An arginine on a helix of the target stands out in this site, with side chains from all three helices of the starting binder gathered around it. The target is the KH-like domain of the GTPase Der from Syntrophotalea carbinolica, and the binder is a 75-residue minibinder.

Target sequence: RQVPTGVLNRVLEEAVLSHAPPMVQGKRLKFYYMTQTGVRPPSFVVFGNRATGVHFSYERYLSNKLREAFGFSGCPIRLKFKDRN

Starting binder sequence: QEPLDEDGLTRRQRRLLSPEAGRRYFRQARRDLAEDEADGEISAEDRAESVRALRRIARDFGPDMAEDLERILRQ

Backbone model:
Amino acid sequence: RQVPTGVLNRVLEEAVLSHAPPMVQGKRLKFYYMTQTGVRPPSFVVFGNRATGVHFSYERYLSNKLREAFGFSGCPIRLKFKDRN
Amino acid sequence: QEPLDEDGLTRRQRRLLSPEAGRRYFRQARRDLAEDEADGEISAEDRAESVRALRRIARDFGPDMAEDLERILRQ
Repeated sequence: RQVPTGVLNRVLEEAVLSHAPPMVQGKRLKFYYMTQTGVRPPSFVVFGNRATGVHFSYERYLSNKLREAFGFSGCPIRLKFKDRN
Repeated sequence: QEPLDEDGLTRRQRRLLSPEAGRRYFRQARRDLAEDEADGEISAEDRAESVRALRRIARDFGPDMAEDLERILRQ
């Protein structure tokens, strides 16, 4: 299912505000925006400054937040991270 | 399954697109991109590309808010 992109990005923002990602090499990890790239399974890309340095436990945290927000419980999702640099 | 409004959004999803939330989100996004460009972490071109993506995102907040949110990104 395609989710509205504005809602998707607000869910990302709220997840980060609730639990910030760990620093990467002493610097804040920032996520600029995310997009949905697929629906079977639901697939997403998060763009940021050091997004490829995200810890796998934080990736799991975000995946769980997406499942909660959009009703993907029990559904595999794909979540990729890319840097804008 | 929660009822969807005429735009296909649940009540929770509609709340996420509120004017106050939108302005807060876009001000922070602008600050983050400006800071990272000033620090040399992203190029001006990379910032411009991210700004274009954020302008597309602004449209989901509705036409009245989209204009305001795009104005925020230009500041």

That arginine, R10, shares its helix with the target's N9, E13 and E14. The site continues across two strand tyrosines, Y32 and Y33, to loops bearing the positive charges of K27, K30, R50 and R84. All structures here are computed, and each outcome reflects a model's rating of the predicted interface rather than a measurement. Every design is made from the current lead, initially the starting binder, and substitutions always refer to binder positions.

## Design 1: positions 35 and 61

Changing E to K at position 35 and F to Y at position 61 makes the design rank worse. The binder's E35, on helix 2, forms a salt bridge with the target's K30, which the new lysine hardly reaches. On helix 3, the tyrosine loses most of the packing that phenylalanine has against the target's R10. Replacing an attractive pair with two positive charges is a plausible cost, though this design alone cannot separate the substitutions.

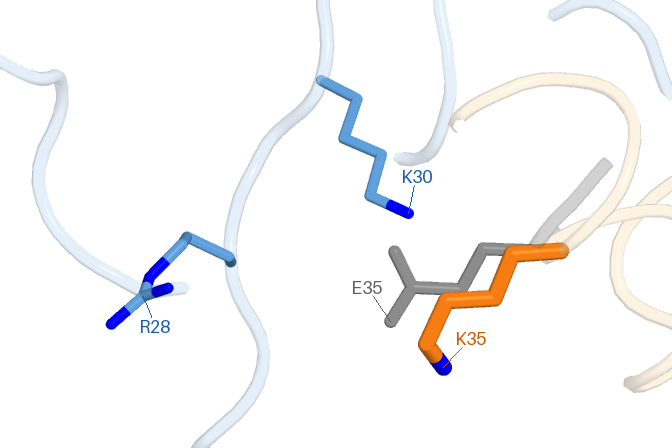
E to K at position 35 is shown near the target's R28 and K30, with the old side chain gray, the new one orange and target residues blue. In every panel, a dashed line is a polar contact in that particular model; the text goes by what most predictions agree on, which may be fewer bonds.

## Design 2: position 61

On its own, F to Y at position 61 ranks about the same, and the current lead stays. The tyrosine again only grazes the target's R10, and the binder's Y25 and I57 stop packing against the target's R10 and Y33, respectively. Since these losses are tolerated, the charge reversal at position 35 is the likelier cause of the previous result.

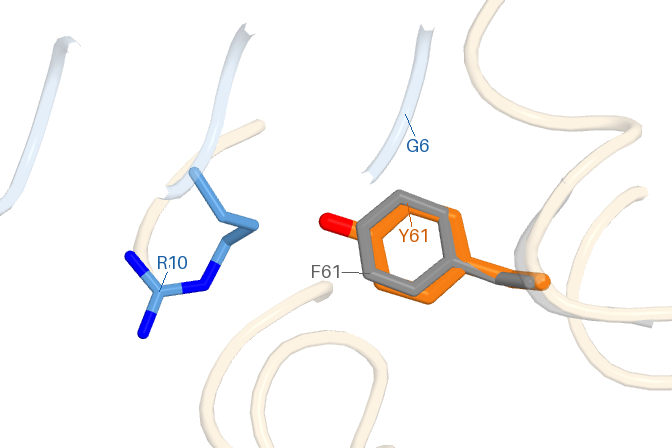
F to Y at position 61 is shown with the target's G6 and R10.

## Design 3: positions 21 and 32

With A to Y at position 21 and D to E at position 32, the design ranks far worse. In the current lead, these helix 2 residues rest against the target's R10 and K30, respectively. The variant cannot be placed reliably on the target, so its contacts are unknown. A tyrosine may crowd the space that alanine fills, but the longer acid could also contribute.

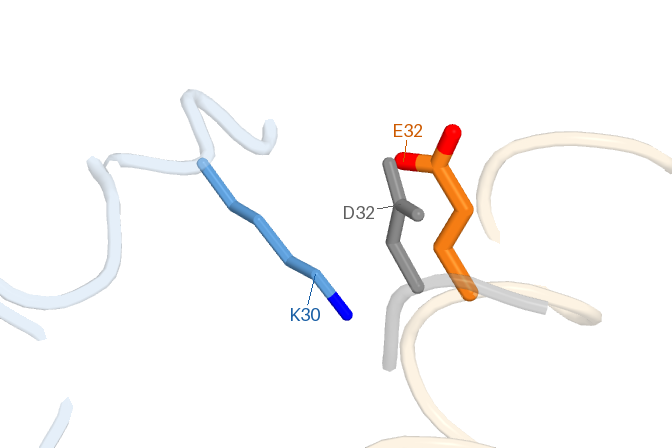
D to E at position 32 is shown with the target's K30.

## Design 4: positions 35 and 60

Combining E to Y at position 35 with D to K at position 60 is predicted to weaken binding greatly. The first removes the acid that pairs with the target's K30. The second removes a helix 3 aspartate that hydrogen-bonds to the backbone of the target's T5 and G6. Exposed backbone amides at the start of a helix generally welcome a carboxylate and suit lysine poorly. Either loss could matter, and no dependable pose emerges to distinguish them.

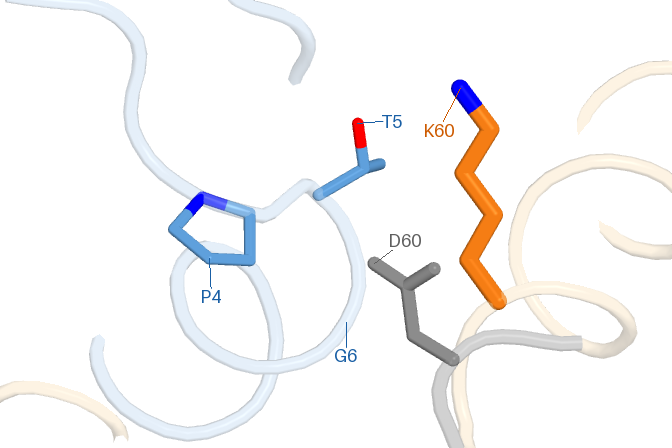
D to K at position 60 is shown with the target's P4, T5 and G6.

## Design 5: position 41

Substituting E to F at position 41 leaves the ranking essentially unchanged and is not kept. The binder's loop glutamate hydrogen-bonds to the target's N49 and forms a salt bridge with its R50. Phenylalanine instead lies against the target's K27 and makes a backbone hydrogen bond to its N85. One set of contacts seems to compensate for the other.

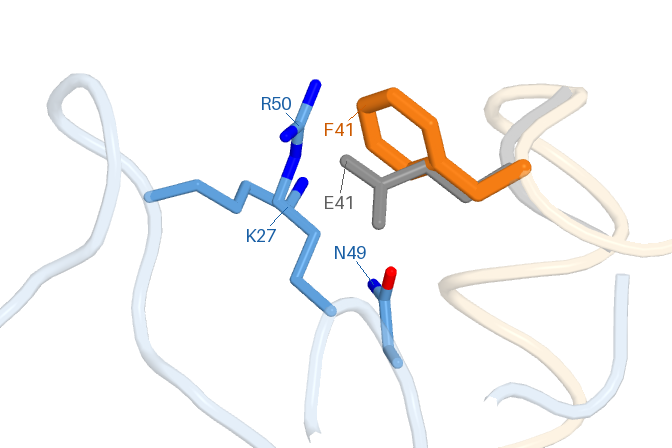
E to F at position 41 is shown with the target's K27, N49 and R50.

## Design 6: position 54

The single substitution L to E at position 54 ranks far worse. This helix 3 leucine only brushes the target's Y32 and Y33, and glutamate makes no lasting target contact. Yet packing disappears elsewhere, between the binder's L16, A21 and D32 and the target's E14, R10 and K30, respectively. Such scattered losses suggest that leucine supports the binder's hydrophobic core, where a charge would disturb the arrangement of the helices.

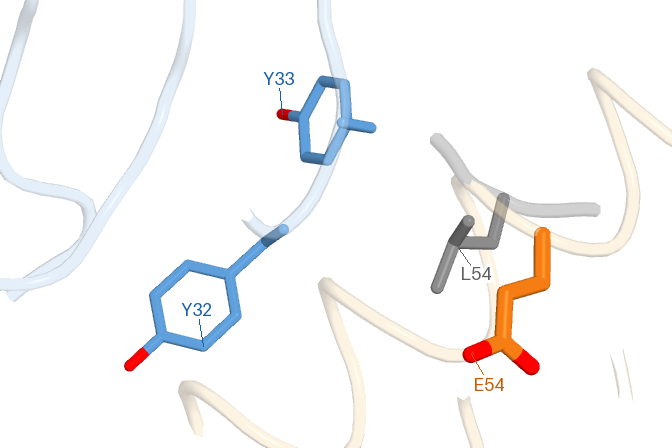
L to E at position 54 is shown with the target's Y32 and Y33.

## Design 7: positions 33 and 61

Predicted binding weakens sharply with L to R at position 33 and F to M at position 61. In the current lead, the binder's L33 sits against the target's Y32, and its F61 against the target's R10. The variant has no trustworthy placement. Arginine may be a poor replacement for a compact nonpolar contact on helix 2, although the lost ring at position 61 cannot be excluded as a cause.

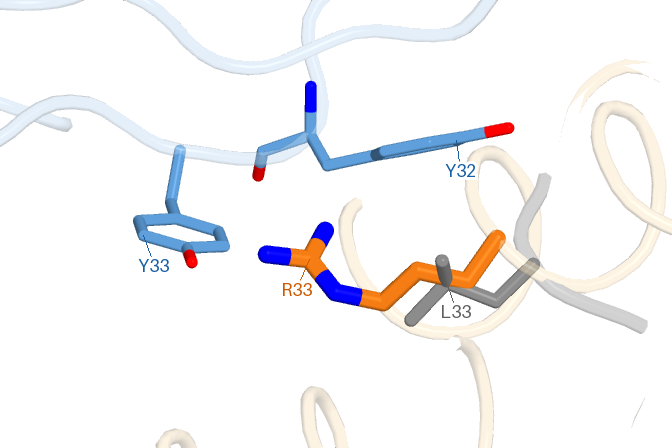
L to R at position 33 is laid onto the earlier design's pose, beside the target's Y32 and Y33.

## Design 8: positions 36 and 46

The pair D to W at position 36 and D to Y at position 46 ranks far worse. The binder's D36, on helix 2, forms a salt bridge with the target's K30 and hydrogen-bonds to its Y32 and N49. The binder's D46, on helix 3, lies against the target's R84 and N85. The new pose is uncertain, but large aromatic rings probably cannot stand in for small acids in such polar, positively charged surroundings.

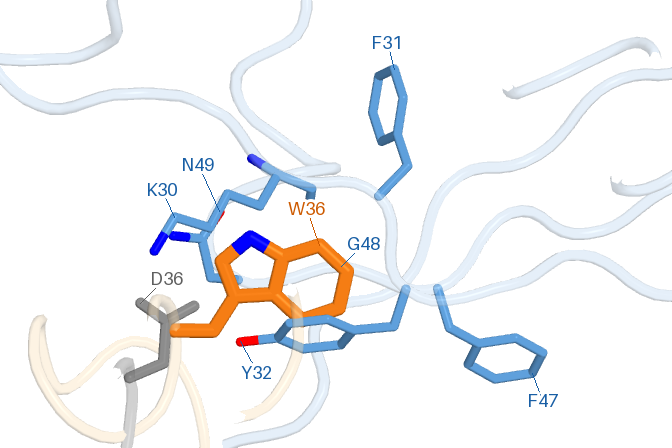
D to W at position 36 is laid onto the earlier design's pose, among target residues including K30, Y32 and N49.

## Design 9: position 28

Changing Q to R at position 28 is predicted to strengthen binding, and this design becomes the current lead. The glutamine on helix 2 has no consistent target partner, whereas arginine forms a salt bridge with the target's E13. Its length and positive charge appear to suit this acidic spot. The gain comes even though the binder's A21 and I57 lose their packing against the target's R10 and Y33, respectively.

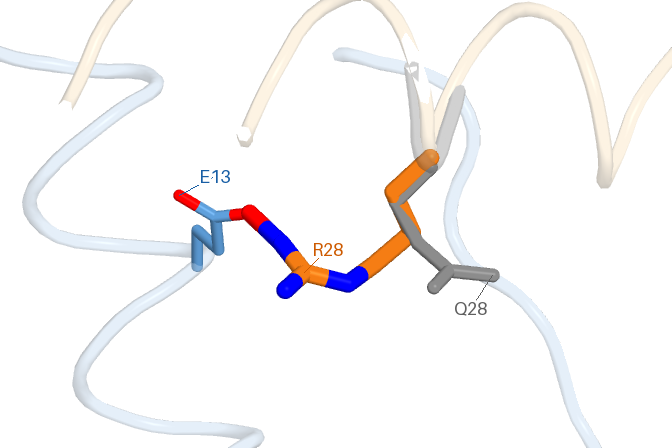
Q to R at position 28 is shown with the target's E13.

## Design 10: positions 25 and 35

Together, Y to F at position 25 and E to V at position 35 rank far worse. The binder's Y25, on helix 2, lies across the target's N9, R10 and E13 and hydrogen-bonds to N9. Phenylalanine, lacking the hydroxyl, loses that bond and also the R10 contact. Valine cannot keep the salt bridge to the target's K30. Two polar interactions vanish at once, so the cost cannot be assigned to either.

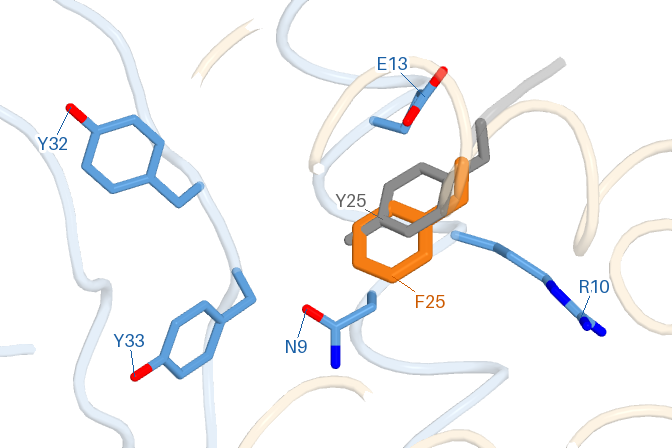
Y to F at position 25 is shown with the target's N9, R10, E13, Y32 and Y33.

## Design 11: positions 16 and 54

A design carrying L to V at position 16 and L to A at position 54 ranks far worse. The binder's L16, on helix 1, nestles against the target's R10 and E14 and makes a backbone hydrogen bond to R10. No reliable pose shows what replaces this. Valine is shorter and less comfortable in a helix, while alanine could leave a cavity where the binder's L54 seems to support the fold.

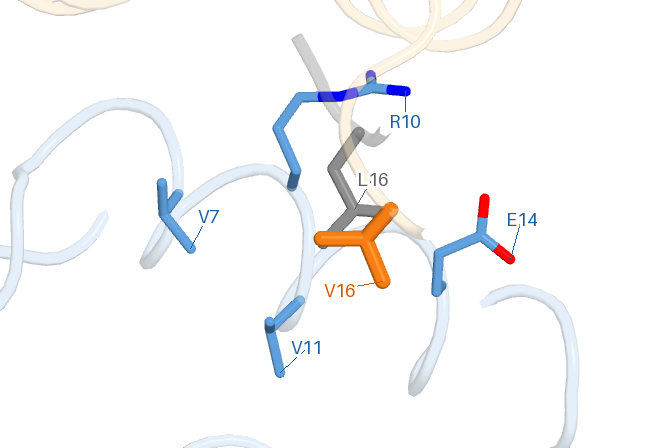
L to V at position 16 is shown with the target's V7, R10, V11 and E14.

## Design 12: position 25

By itself, Y to I at position 25 is predicted to weaken binding. Isoleucine still touches the target's R10 and E13 but loses both the packing and the hydrogen bond with N9. Other contacts shift too: helix 3 gains packing against the target's Y33 and R84, while contacts with its E14, Y32 and G6 are lost. Tyrosine's long, polar-tipped ring may help seat the binder in a way that a short branched chain cannot.

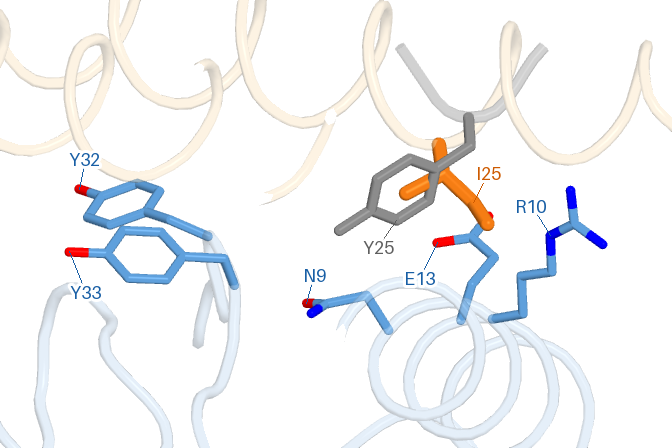
Y to I at position 25 is shown with the target's N9, R10, E13, Y32 and Y33.

## Design 13: positions 25 and 33

With Y to N at position 25 and L to Y at position 33, the design ranks far worse. Its position on the target is unresolved, so any explanation is tentative. Asparagine is polar but probably too small to span the target's N9, R10 and E13. The new tyrosine may also be too bulky for the place where leucine meets the target's Y32.

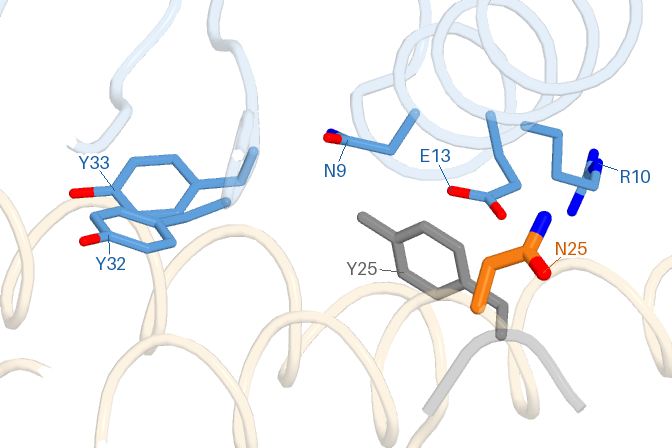
Y to N at position 25 is shown with the target's N9, R10, E13, Y32 and Y33.

## Design 14: positions 9 and 16

Introducing L to M at position 9 and L to K at position 16 is predicted to weaken binding greatly. The binder's loop residue 9 shifts from the target's P4 to its V7. Lysine keeps the backbone hydrogen bond to the target's R10 and gains a salt bridge with E14, but no longer packs against R10. The binder's L17 also leaves the target's G6. A new salt bridge apparently does not make up for disturbed nonpolar packing here.

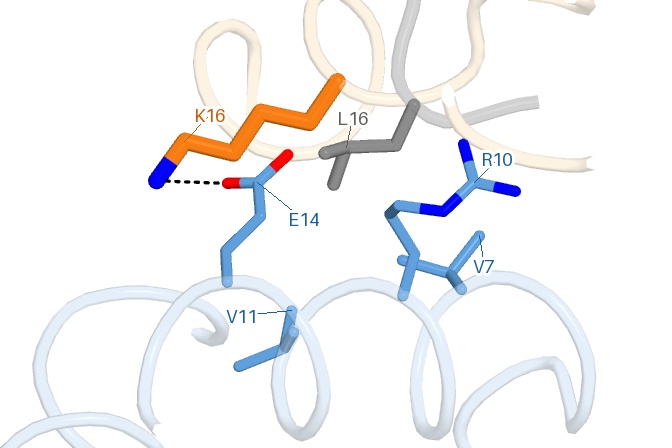
L to K at position 16 is shown with the target's V7, R10, V11 and E14.

## Design 15: positions 6 and 41

The combination of E to A at position 6 and E to D at position 41 ranks better, and both join the binder's R28 in the current lead. Loop position 6 has no stable target contact before or after. At position 41, aspartate keeps the salt bridge to the target's R50 and adds one to K27, while the binder's S43 gains a hydrogen bond to the backbone of the target's N85. The shorter acid may fit these basic loops better, though its effect is not isolated.

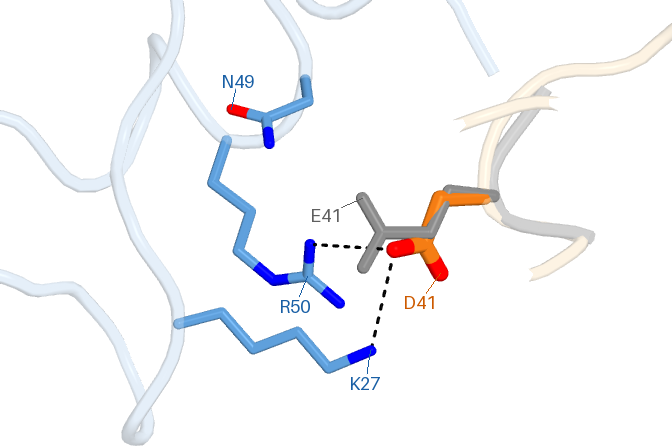
E to D at position 41 is shown with the target's K27, N49 and R50.

## Design 16: positions 25 and 46

Pairing Y to F at position 25 with D to E at position 46 ranks far worse. Phenylalanine again loses contact with the target's R10. Glutamate stays against the target's R84 and N85 but lacks the aspartate's hydrogen bond to the N85 backbone. Both designs containing F25 fare badly, which casts suspicion on it without isolating it. The binder's Y25 has no hydrogen bond to the target's N9 in the current lead, so that bond cannot explain this result.

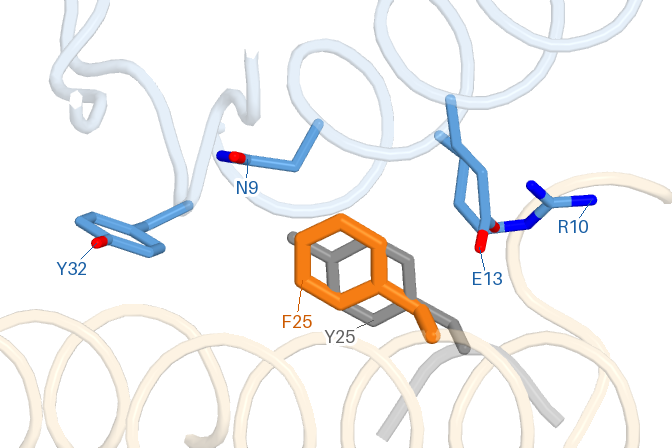
Y to F at position 25 is shown with the target's N9, R10, E13 and Y32.

## Design 17: positions 4 and 34

With L to V at position 4 and A to D at position 34, the design ranks better and becomes the current lead. Neither position, one in a loop and one on helix 2, holds a persistent target contact before or after. The binder's S43 even loses its hydrogen bond to the target's N85. The contacts do not explain this gain.

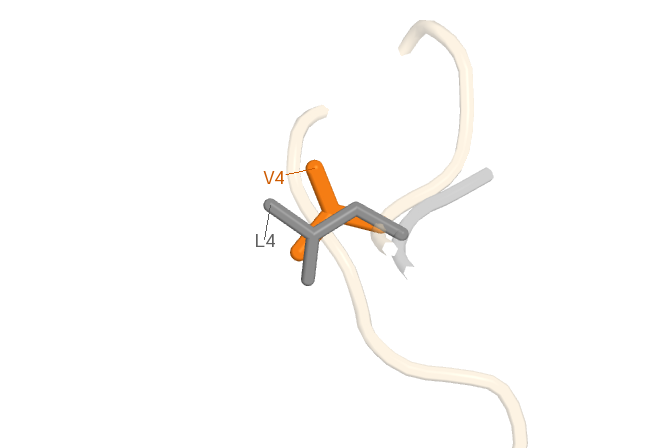
L to V at position 4 is shown with no target residue close enough to draw.

## The final design and what the target wants

Design 17 is the best overall, ranking far better than the start with a confidently predicted interface. It carries L to V at position 4, E to A at position 6, Q to R at position 28, A to D at position 34 and E to D at position 41.

Final binder sequence: QEPVDADGLTRRQRRLLSPEAGRRYFRRARRDLDEDEADGDISAEDRAESVRALRRIARDFGPDMAEDLERILRQ

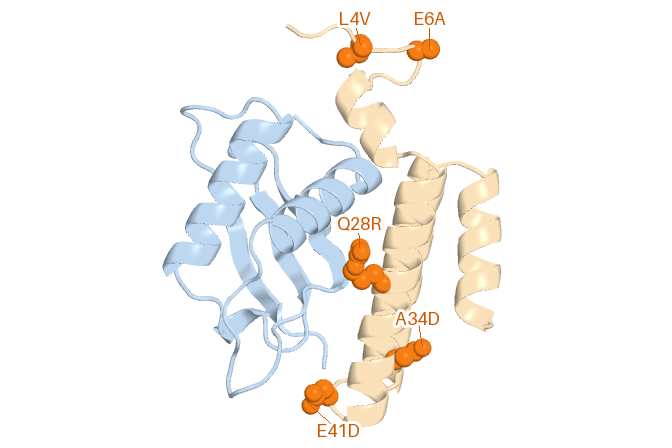
The whole final complex is shown with the target pale blue, the binder pale orange and side chains that differ from the start as orange spheres.

Along the target's helix, the predictions favor broad packing edged by complementary charges. The clearest evidence supports tyrosine at binder position 25, across the target's N9, R10 and E13, and arginine at position 28, paired with E13. Paired substitutions also suggest keeping leucines at binder positions 9 and 16, and aspartate at position 60 against the start of that helix.

Toward the target's basic loops, the predictions favor acids: the binder's E35 and D36 for K30, its D41 for R50, and its D46 beside R84 and N85. Position 41 has some freedom, since phenylalanine does about as well as glutamate. Near the target's two tyrosines, leucine is favored at binder positions 33 and 54, the latter probably for the sake of the fold. The changes to avoid, on these predictions, are an acid at position 54, a smaller residue at position 25 and, less certainly because they come in pairs, bulky or positive replacements for the acids at positions 35, 36, 46 and 60.